Student: The target is protein ninH from a Salmonella phage: MTHTVKTIPDMLIETYGNQTEVARRLSCHRNTVRRYLYDKEARYHAIVNGVLMIHQGGRGIYDRNQH

The starting antibody Fv is: VH: EVQLVQSGAEVKKPGASVKVSCKASGYTLTDYDMHWVRQAPGQGLEWIGGIIIFLDTAKYRQKFQGRVTMTADTSTSTVYMELSSLRSEDTAVYYCARDGVDEETGLTPFGFDVWGQGTLVTVSS VL: DVQVTQSPSSLSASVGDRVTITCRSSQSLSDDFDNDPLSWYLHKPGKAPQLLIYEASNRASGVPDRFSGSGSGTDFTLTISSLQPEDFATYYCMQYDDEPTTFGQGTKVEIK

This is the structural model for those sequences.
């Protein structure tokens, strides 16, 4: 079984910088794409099998709420 | 510390081109977008376009499409804007502006947090 | 394109006055984190614009407490609680929700 893991920067490379297209593929707001534009190391987000997942990086490890 | 220093004023004739430079210091150029904004005499601020430097990808306001090119030279930490087929209505002060984010996280867009000093471009016969 | 329209286009005020400037967007501004992608700038002739407020209500570093931003959706407000001599300038809102990024037409705040 193989899973794909990408970042928003990876998808921007694939779409030639098209933030709106990346937002459409991830079903998120374009400004969310802009927010993670430079998270190249996946510190605060990841895309797993095409689904955007947001880390609560820098927040306490016991906070399970998504913000 | 963080600075954007632009090239000097230019006087051009209609139909010519101008290339304005914007040298960045105090930060890593490829970690931020760069935008260009102008103000014609008696007018408000007008966004021209922006470049995502690490992708070497630019987007332009439609009215400038075909006349403007934005590029970056990471070896000199300099961004350029070239505007061709100049007209008298292109007379304006041109600014480069960094699209700000938290430098530690790369998150939380700030809008244009650092601006160059501006470059006056005068287009006249 | 998303348009933002400021009101008023100009105003006259005295030092110490409370000043309110509004910015209205042609469509609702929003992101996935309940922030509004709307910023405010101060611009004086001969100087570069200065960022005052980002995401509708967050003061930029070094901006005095008398500046505040509020609003959401389509209606946004910049308030200067007690106008100072250095605050006489032209103010612009800018939306960065959608491309192209657009500025309001500006509001000139003049001494009365």

Tutor: Every structure and outcome here is a computed prediction, not a laboratory measurement.

Student: Numbering each chain sequentially, VH T57 rests against target G17. What would you expect from VH T57→W?

Tutor: Expect roughly unchanged binding. Tryptophan keeps that contact and hydrogen-bonds to the target's Y16 backbone, but contacts lost elsewhere may offset this. Only improvements carry forward, so threonine stays.

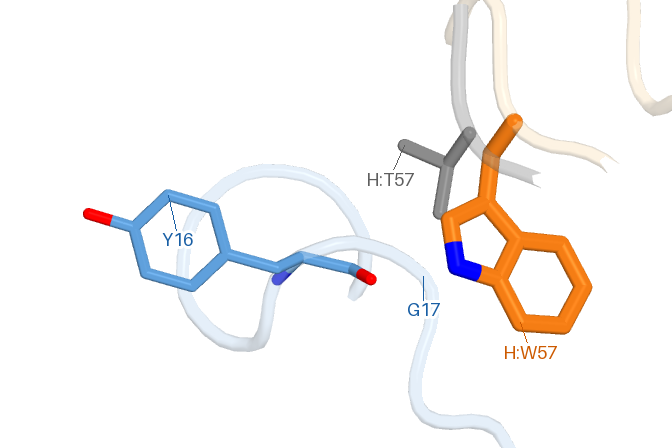
VH T57→W beside target Y16 and G17, with the old side chain gray, the new one orange and target residues blue. Dashes in these pictures mark polar contacts in a single prediction; only those that persist from model to model count as bonds in the text.

Student: VH D99 forms a salt bridge with target R34, VL D32 hydrogen-bonds to target H29 and T32, and VL F33 touches target T32, R35 and Y36. True or false: VH D99→M / VL D32→Q / VL F33→Y strengthens binding.

Tutor: False; predicted binding weakens, and the binder shifts. Methionine finds no stable partner, glutamine bonds to target N31 instead, and tyrosine bonds to target T32 but leaves Y36. Removing two acids from a positively charged neighborhood may hurt, though no edit is isolated.

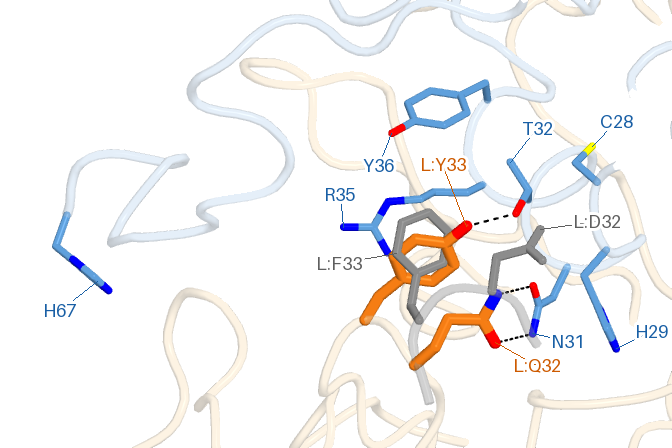
VL D32→Q / VL F33→Y near target H29, N31, T32, R35 and Y36.

Student: VH P109 lies against target R34, VH F110 has no steady contact, and VL S30 makes a backbone hydrogen bond with target H29. Does VH P109→L / VH F110→G / VL S30→T weaken or strengthen the association?

Tutor: It is predicted to strengthen it, giving the best design so far. The new residues only graze the target, but VH T108 now meets target R35, and VL D31 trades its salt bridge there for target H29 and N31. The loops may settle better, with credit belonging to the combination.

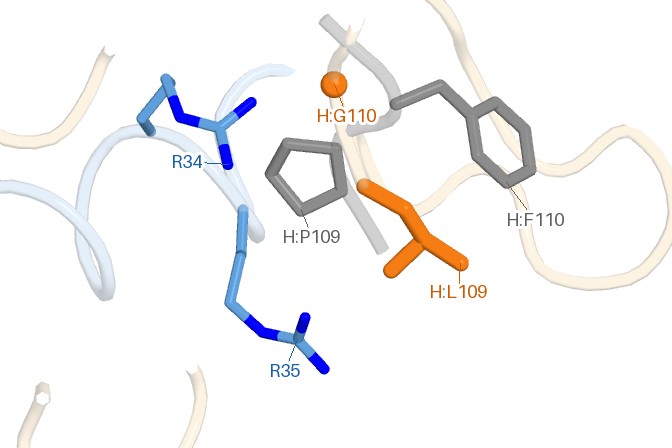
VH P109→L / VH F110→G beside target R34 and R35.

Student: VH Y32 makes a backbone hydrogen bond with target Y38. What's the verdict on VH Y32→I?

Tutor: Indifferent: no real predicted change. Isoleucine only brushes target Y38. A salt bridge gained at target K40 may balance one lost at R34.

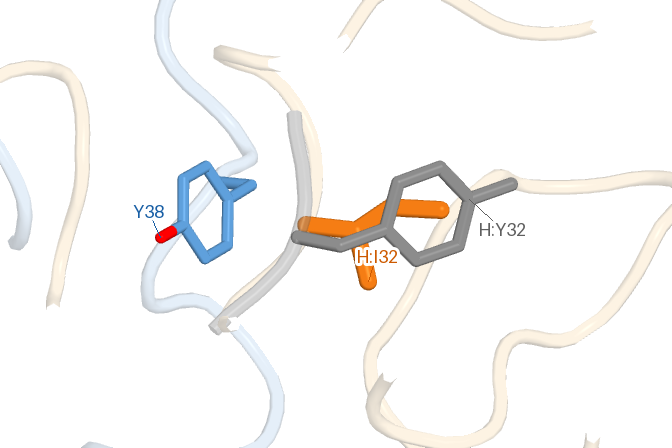
VH Y32→I beside target Y38.

Student: At that same contact, does VH Y32→F improve recognition?

Tutor: No; modelled recognition is unaffected. Phenylalanine also makes little contact with target Y38, suggesting that the binder tyrosine's hydroxyl and backbone bond are dispensable.

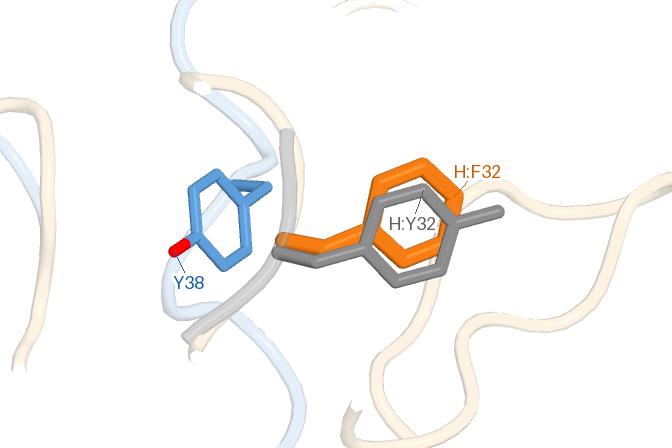
VH Y32→F beside target Y38.

Student: VL D31 touches target H29 and hydrogen-bonds to target N31. Does VL D31→G make the binder stick better?

Tutor: No, predicted binding is slightly worse. Glycine only skims target H29 and gives up the bond to N31, which may matter in this design.

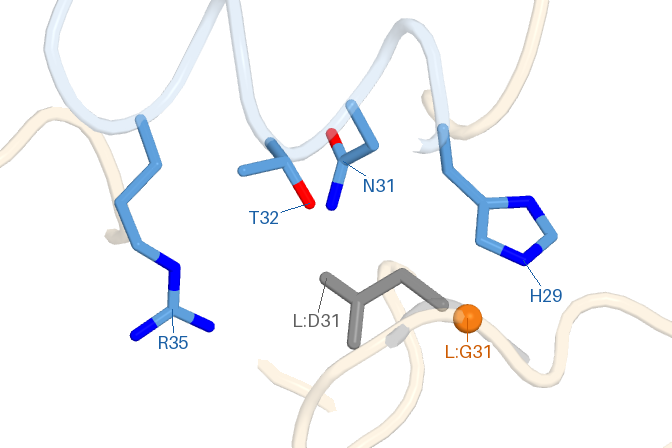
VL D31→G near target H29, N31, T32 and R35.

Student: VH Y32 still bonds to target Y38, VH G106 has no stable partner, and VL P37 touches target N31. What would you expect from VH Y32→H / VH G106→H / VL P37→S?

Tutor: Expect slightly stronger binding, so all three carry forward. VH H32 scarcely reaches target Y38, but VH H106 and VH V101 now press against that ring, while VL S37 hydrogen-bonds to target N31. Either gain could contribute.

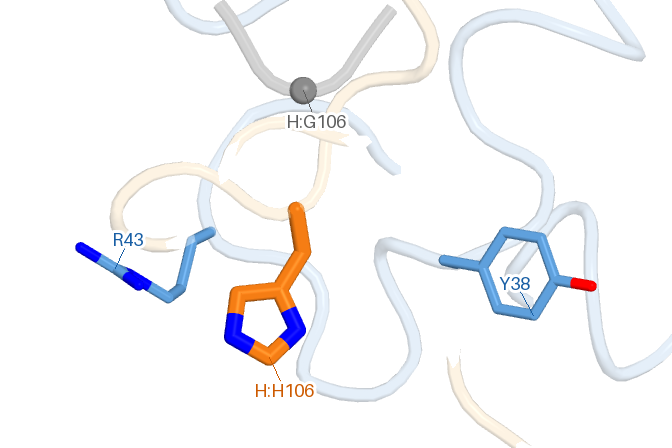
VH G106→H beside target Y38 and R43.

Student: VH T57 now sits against target Y16 and G17. True or false: VH T57→I strengthens binding.

Tutor: False; computed binding is slightly weaker. Isoleucine touches the same residues, and the larger tryptophan is tolerated in an earlier trial, so local contacts and size don't explain it.

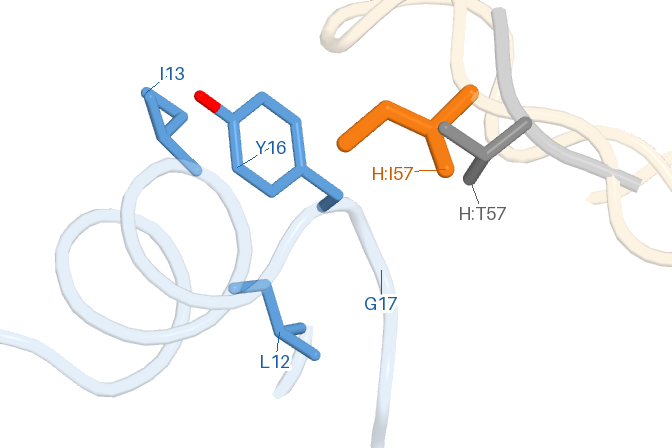
VH T57→I near target L12, I13, Y16 and G17.

Student: VH D33 hydrogen-bonds to target Y38 through both backbone and side chain. Does VH D33→A weaken or strengthen the association?

Tutor: Neither, in the prediction. Alanine retains the backbone bond, so the side-chain bond appears to add little.

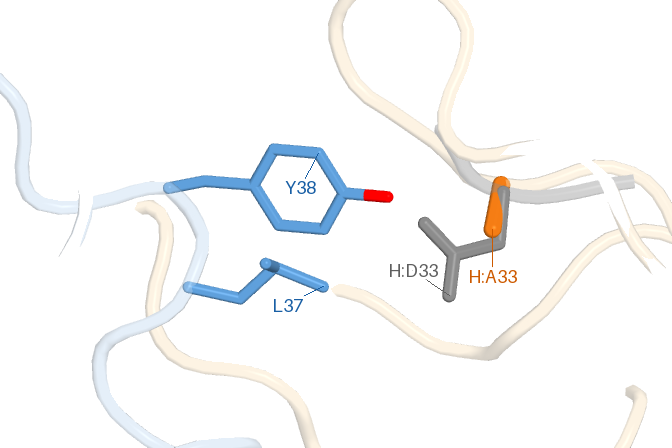
VH D33→A beside target L37 and Y38.

Student: VL E99 lies along target R30. What's the verdict on VL E99→Y?

Tutor: Indifferent: no real change is expected. Tyrosine keeps that contact and hydrogen-bonds to target Q19, but VL D98 loses its salt bridge with target R30, perhaps cancelling the gain.

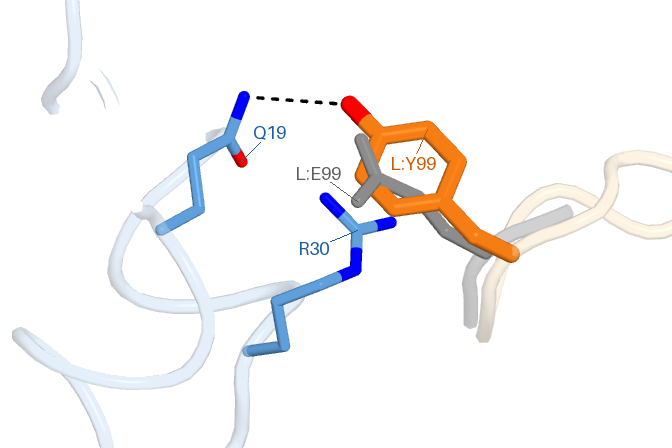
VL E99→Y beside target Q19 and R30.

Student: VL D31 still hydrogen-bonds to target N31. Does VL D31→N improve recognition?

Tutor: No; predicted recognition is about the same. Asparagine drops both the charge and the bond, suggesting that the best design so far needs neither.

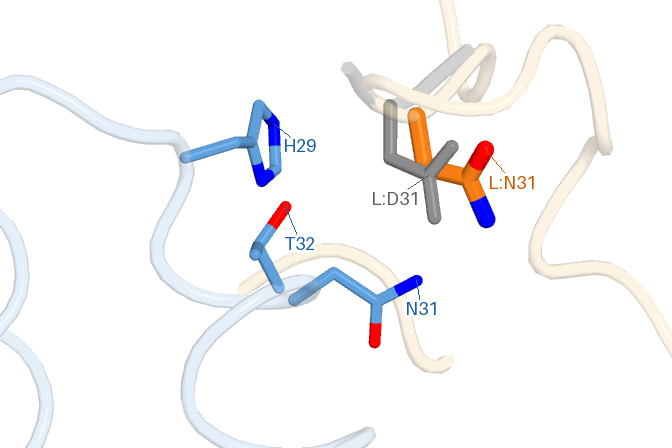
VL D31→N near target H29, N31 and T32.

Student: VH H32 grazes target Y38, VH H106 presses against it, and VL F33 touches target Y36 and I54. Does VH H32→W / VH H106→F / VL F33→V make the binder stick better?

Tutor: No, predicted binding is far worse. Tryptophan gains a backbone bond to target Y38, but phenylalanine hardly meets that ring, and valine leaves target Y36 and I54. Losing packing in two places probably hurts, though the edits can't be separated.

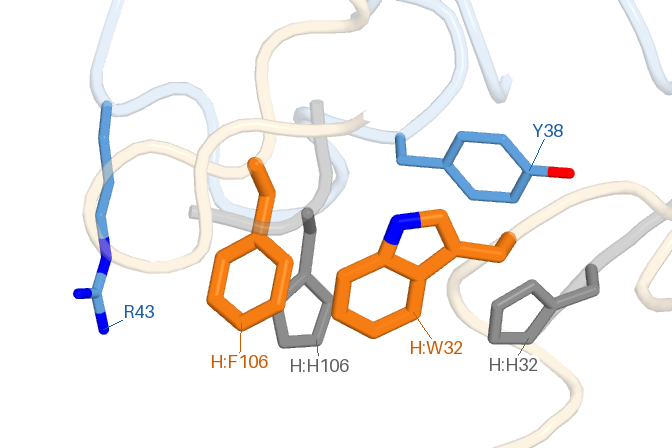
VH H32→W / VH H106→F beside target Y38 and R43.

Student: With VL D31 bonded to target N31, what would you expect from VL D31→G on the best design so far?

Tutor: Expect stronger binding this time, and glycine is kept. It only brushes target H29 and N31, so contacts don't explain the gain. Perhaps, with VL S37 now holding target N31, glycine's flexibility lets the loop relax. An edit's value can depend on those already present.

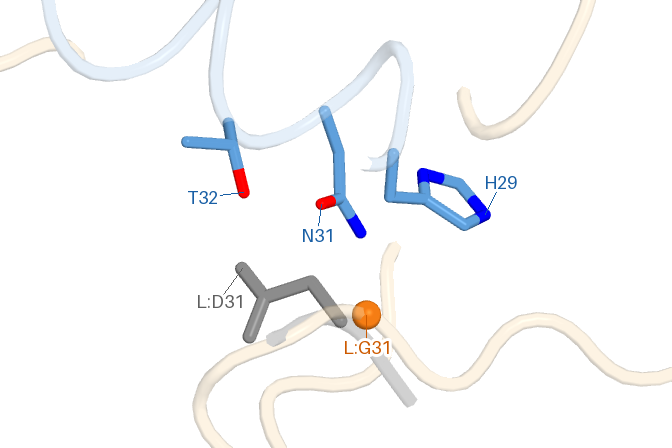
VL D31→G near target H29, N31 and T32.

Student: VH G111 makes no lasting target contact. True or false: VH G111→P strengthens binding.

Tutor: True, predicted binding improves, and the edit carries forward. Proline hardly reaches target R34, but VH T108 gains a hydrogen bond to the target's R35 backbone, and VH L109 a backbone bond to target R34. Proline's rigidity may hold this loop, CDR-H3, in a suitable shape.

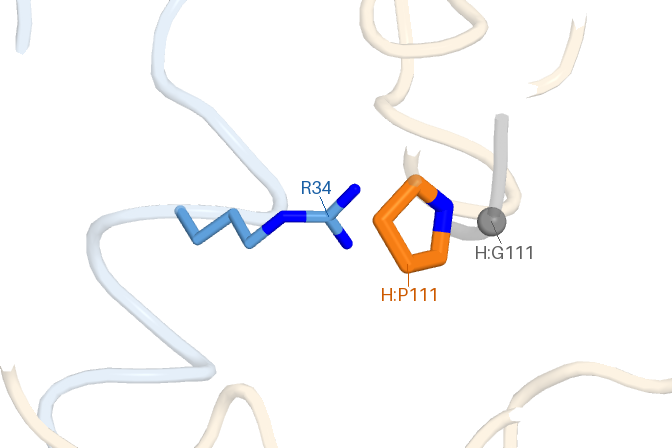
VH G111→P beside target R34.

Student: VL D32 nestles against target C28 and H29, hydrogen-bonding to the target's H29 backbone and T32. Does VL D32→F weaken or strengthen the association?

Tutor: It is predicted to weaken it. Phenylalanine makes only glancing contacts with target N31, T32 and I54. Its ring cannot replace aspartate's hydrogen bonds, the likely cost.

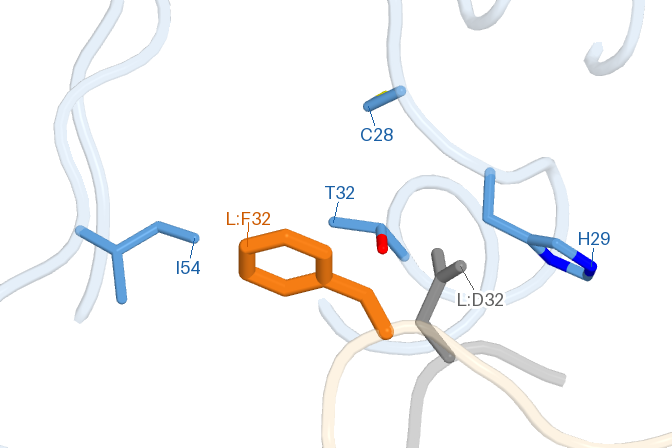
VL D32→F near target C28, H29, T32 and I54.

Student: VH T57 touches target Y16, VH G110 skims target R34, and VL E99 now forms a salt bridge with target R30. What's the verdict on VH T57→D / VH G110→Y / VL E99→W?

Tutor: Unfavorable: weaker predicted binding. No new side chain makes firm contact, the salt bridge disappears, and CDR-H3 loses contacts with target Y38, R43 and Y44. Lost charge pairing and a disturbed loop are both plausible causes.

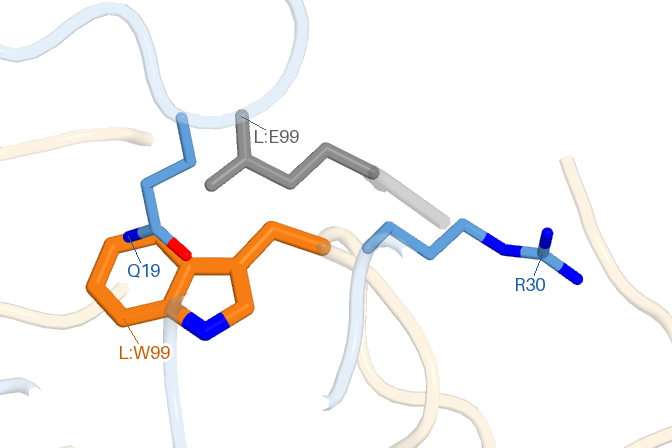
VL E99→W beside target Q19 and R30.

Student: VL F33 now rests on target R35 and I54. Does VL F33→L improve recognition?

Tutor: No; computed recognition is essentially unaffected. Leucine keeps both contacts, so hydrophobic bulk seems sufficient without a ring.

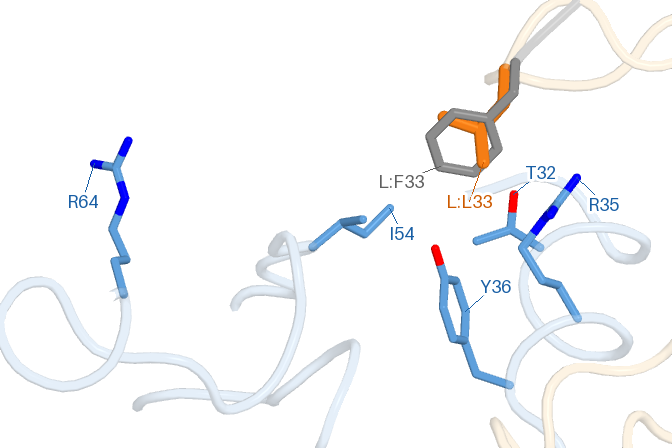
VL F33→L near target T32, R35, Y36 and I54.

Student: VH H32 lightly touches target Y38. Does VH H32→V make the binder stick better?

Tutor: No, predicted binding is worse. Valine packs against target Y38, but VH F54 and VH H106 lose their hold on it. Since the similar isoleucine is tolerated before VH H106 arrives, the cost may come from disturbing this particular arrangement.

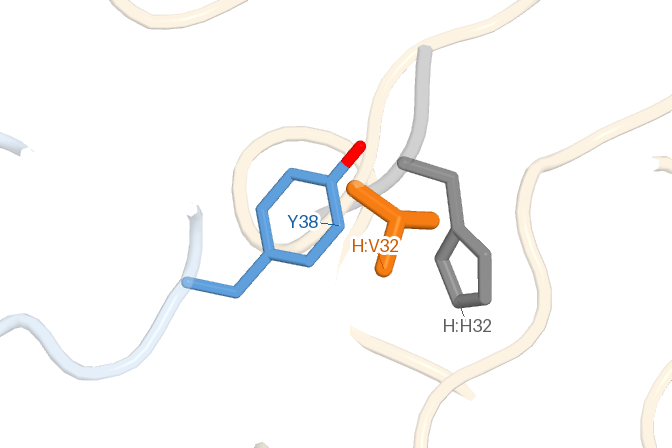
VH H32→V beside target Y38.

Student: Which design is best overall?

Tutor: The one carrying VH Y32→H / VH G106→H / VH P109→L / VH F110→G / VH G111→P / VL S30→T / VL D31→G / VL P37→S. Its interface is confidently modelled, and it is predicted to bind far better than the start.

Its sequence is: VH: EVQLVQSGAEVKKPGASVKVSCKASGYTLTDHDMHWVRQAPGQGLEWIGGIIIFLDTAKYRQKFQGRVTMTADTSTSTVYMELSSLRSEDTAVYYCARDGVDEETHLTLGPFDVWGQGTLVTVSS VL: DVQVTQSPSSLSASVGDRVTITCRSSQSLTGDFDNDSLSWYLHKPGKAPQLLIYEASNRASGVPDRFSGSGSGTDFTLTISSLQPEDFATYYCMQYDDEPTTFGQGTKVEIK

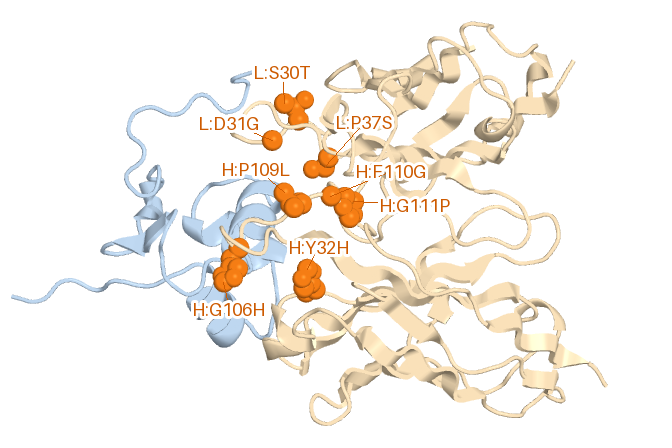
The final complex, with the target pale blue, the binder pale orange and side chains that differ from the start as orange spheres.

Student: What does this target want from a binder?

Tutor: The predictions favor acids facing its basic and polar residues: VH D99 at target R34, VL E99 at target R30, and VL D32 at target H29 and T32, although VL E99 tolerates tyrosine in one trial. They favor surrounding target Y38 with VH F54, VH V101 and VH H106. Hydrophobic side chains extend the interface, with VH L55 on target L12 and I13, VH L107 on target Y36 and Y44, and phenylalanine or leucine at VL 33 on target R35 and I54.

Loop shape appears to matter too: proline is favored at VH 111, and glycine at VL 31 in the design where VL S37 bonds to target N31. The predictions argue against replacing the hydrogen bonds of VL D32 with hydrophobic bulk, and against edits that loosen the packing around target Y38, even when they add a contact of their own.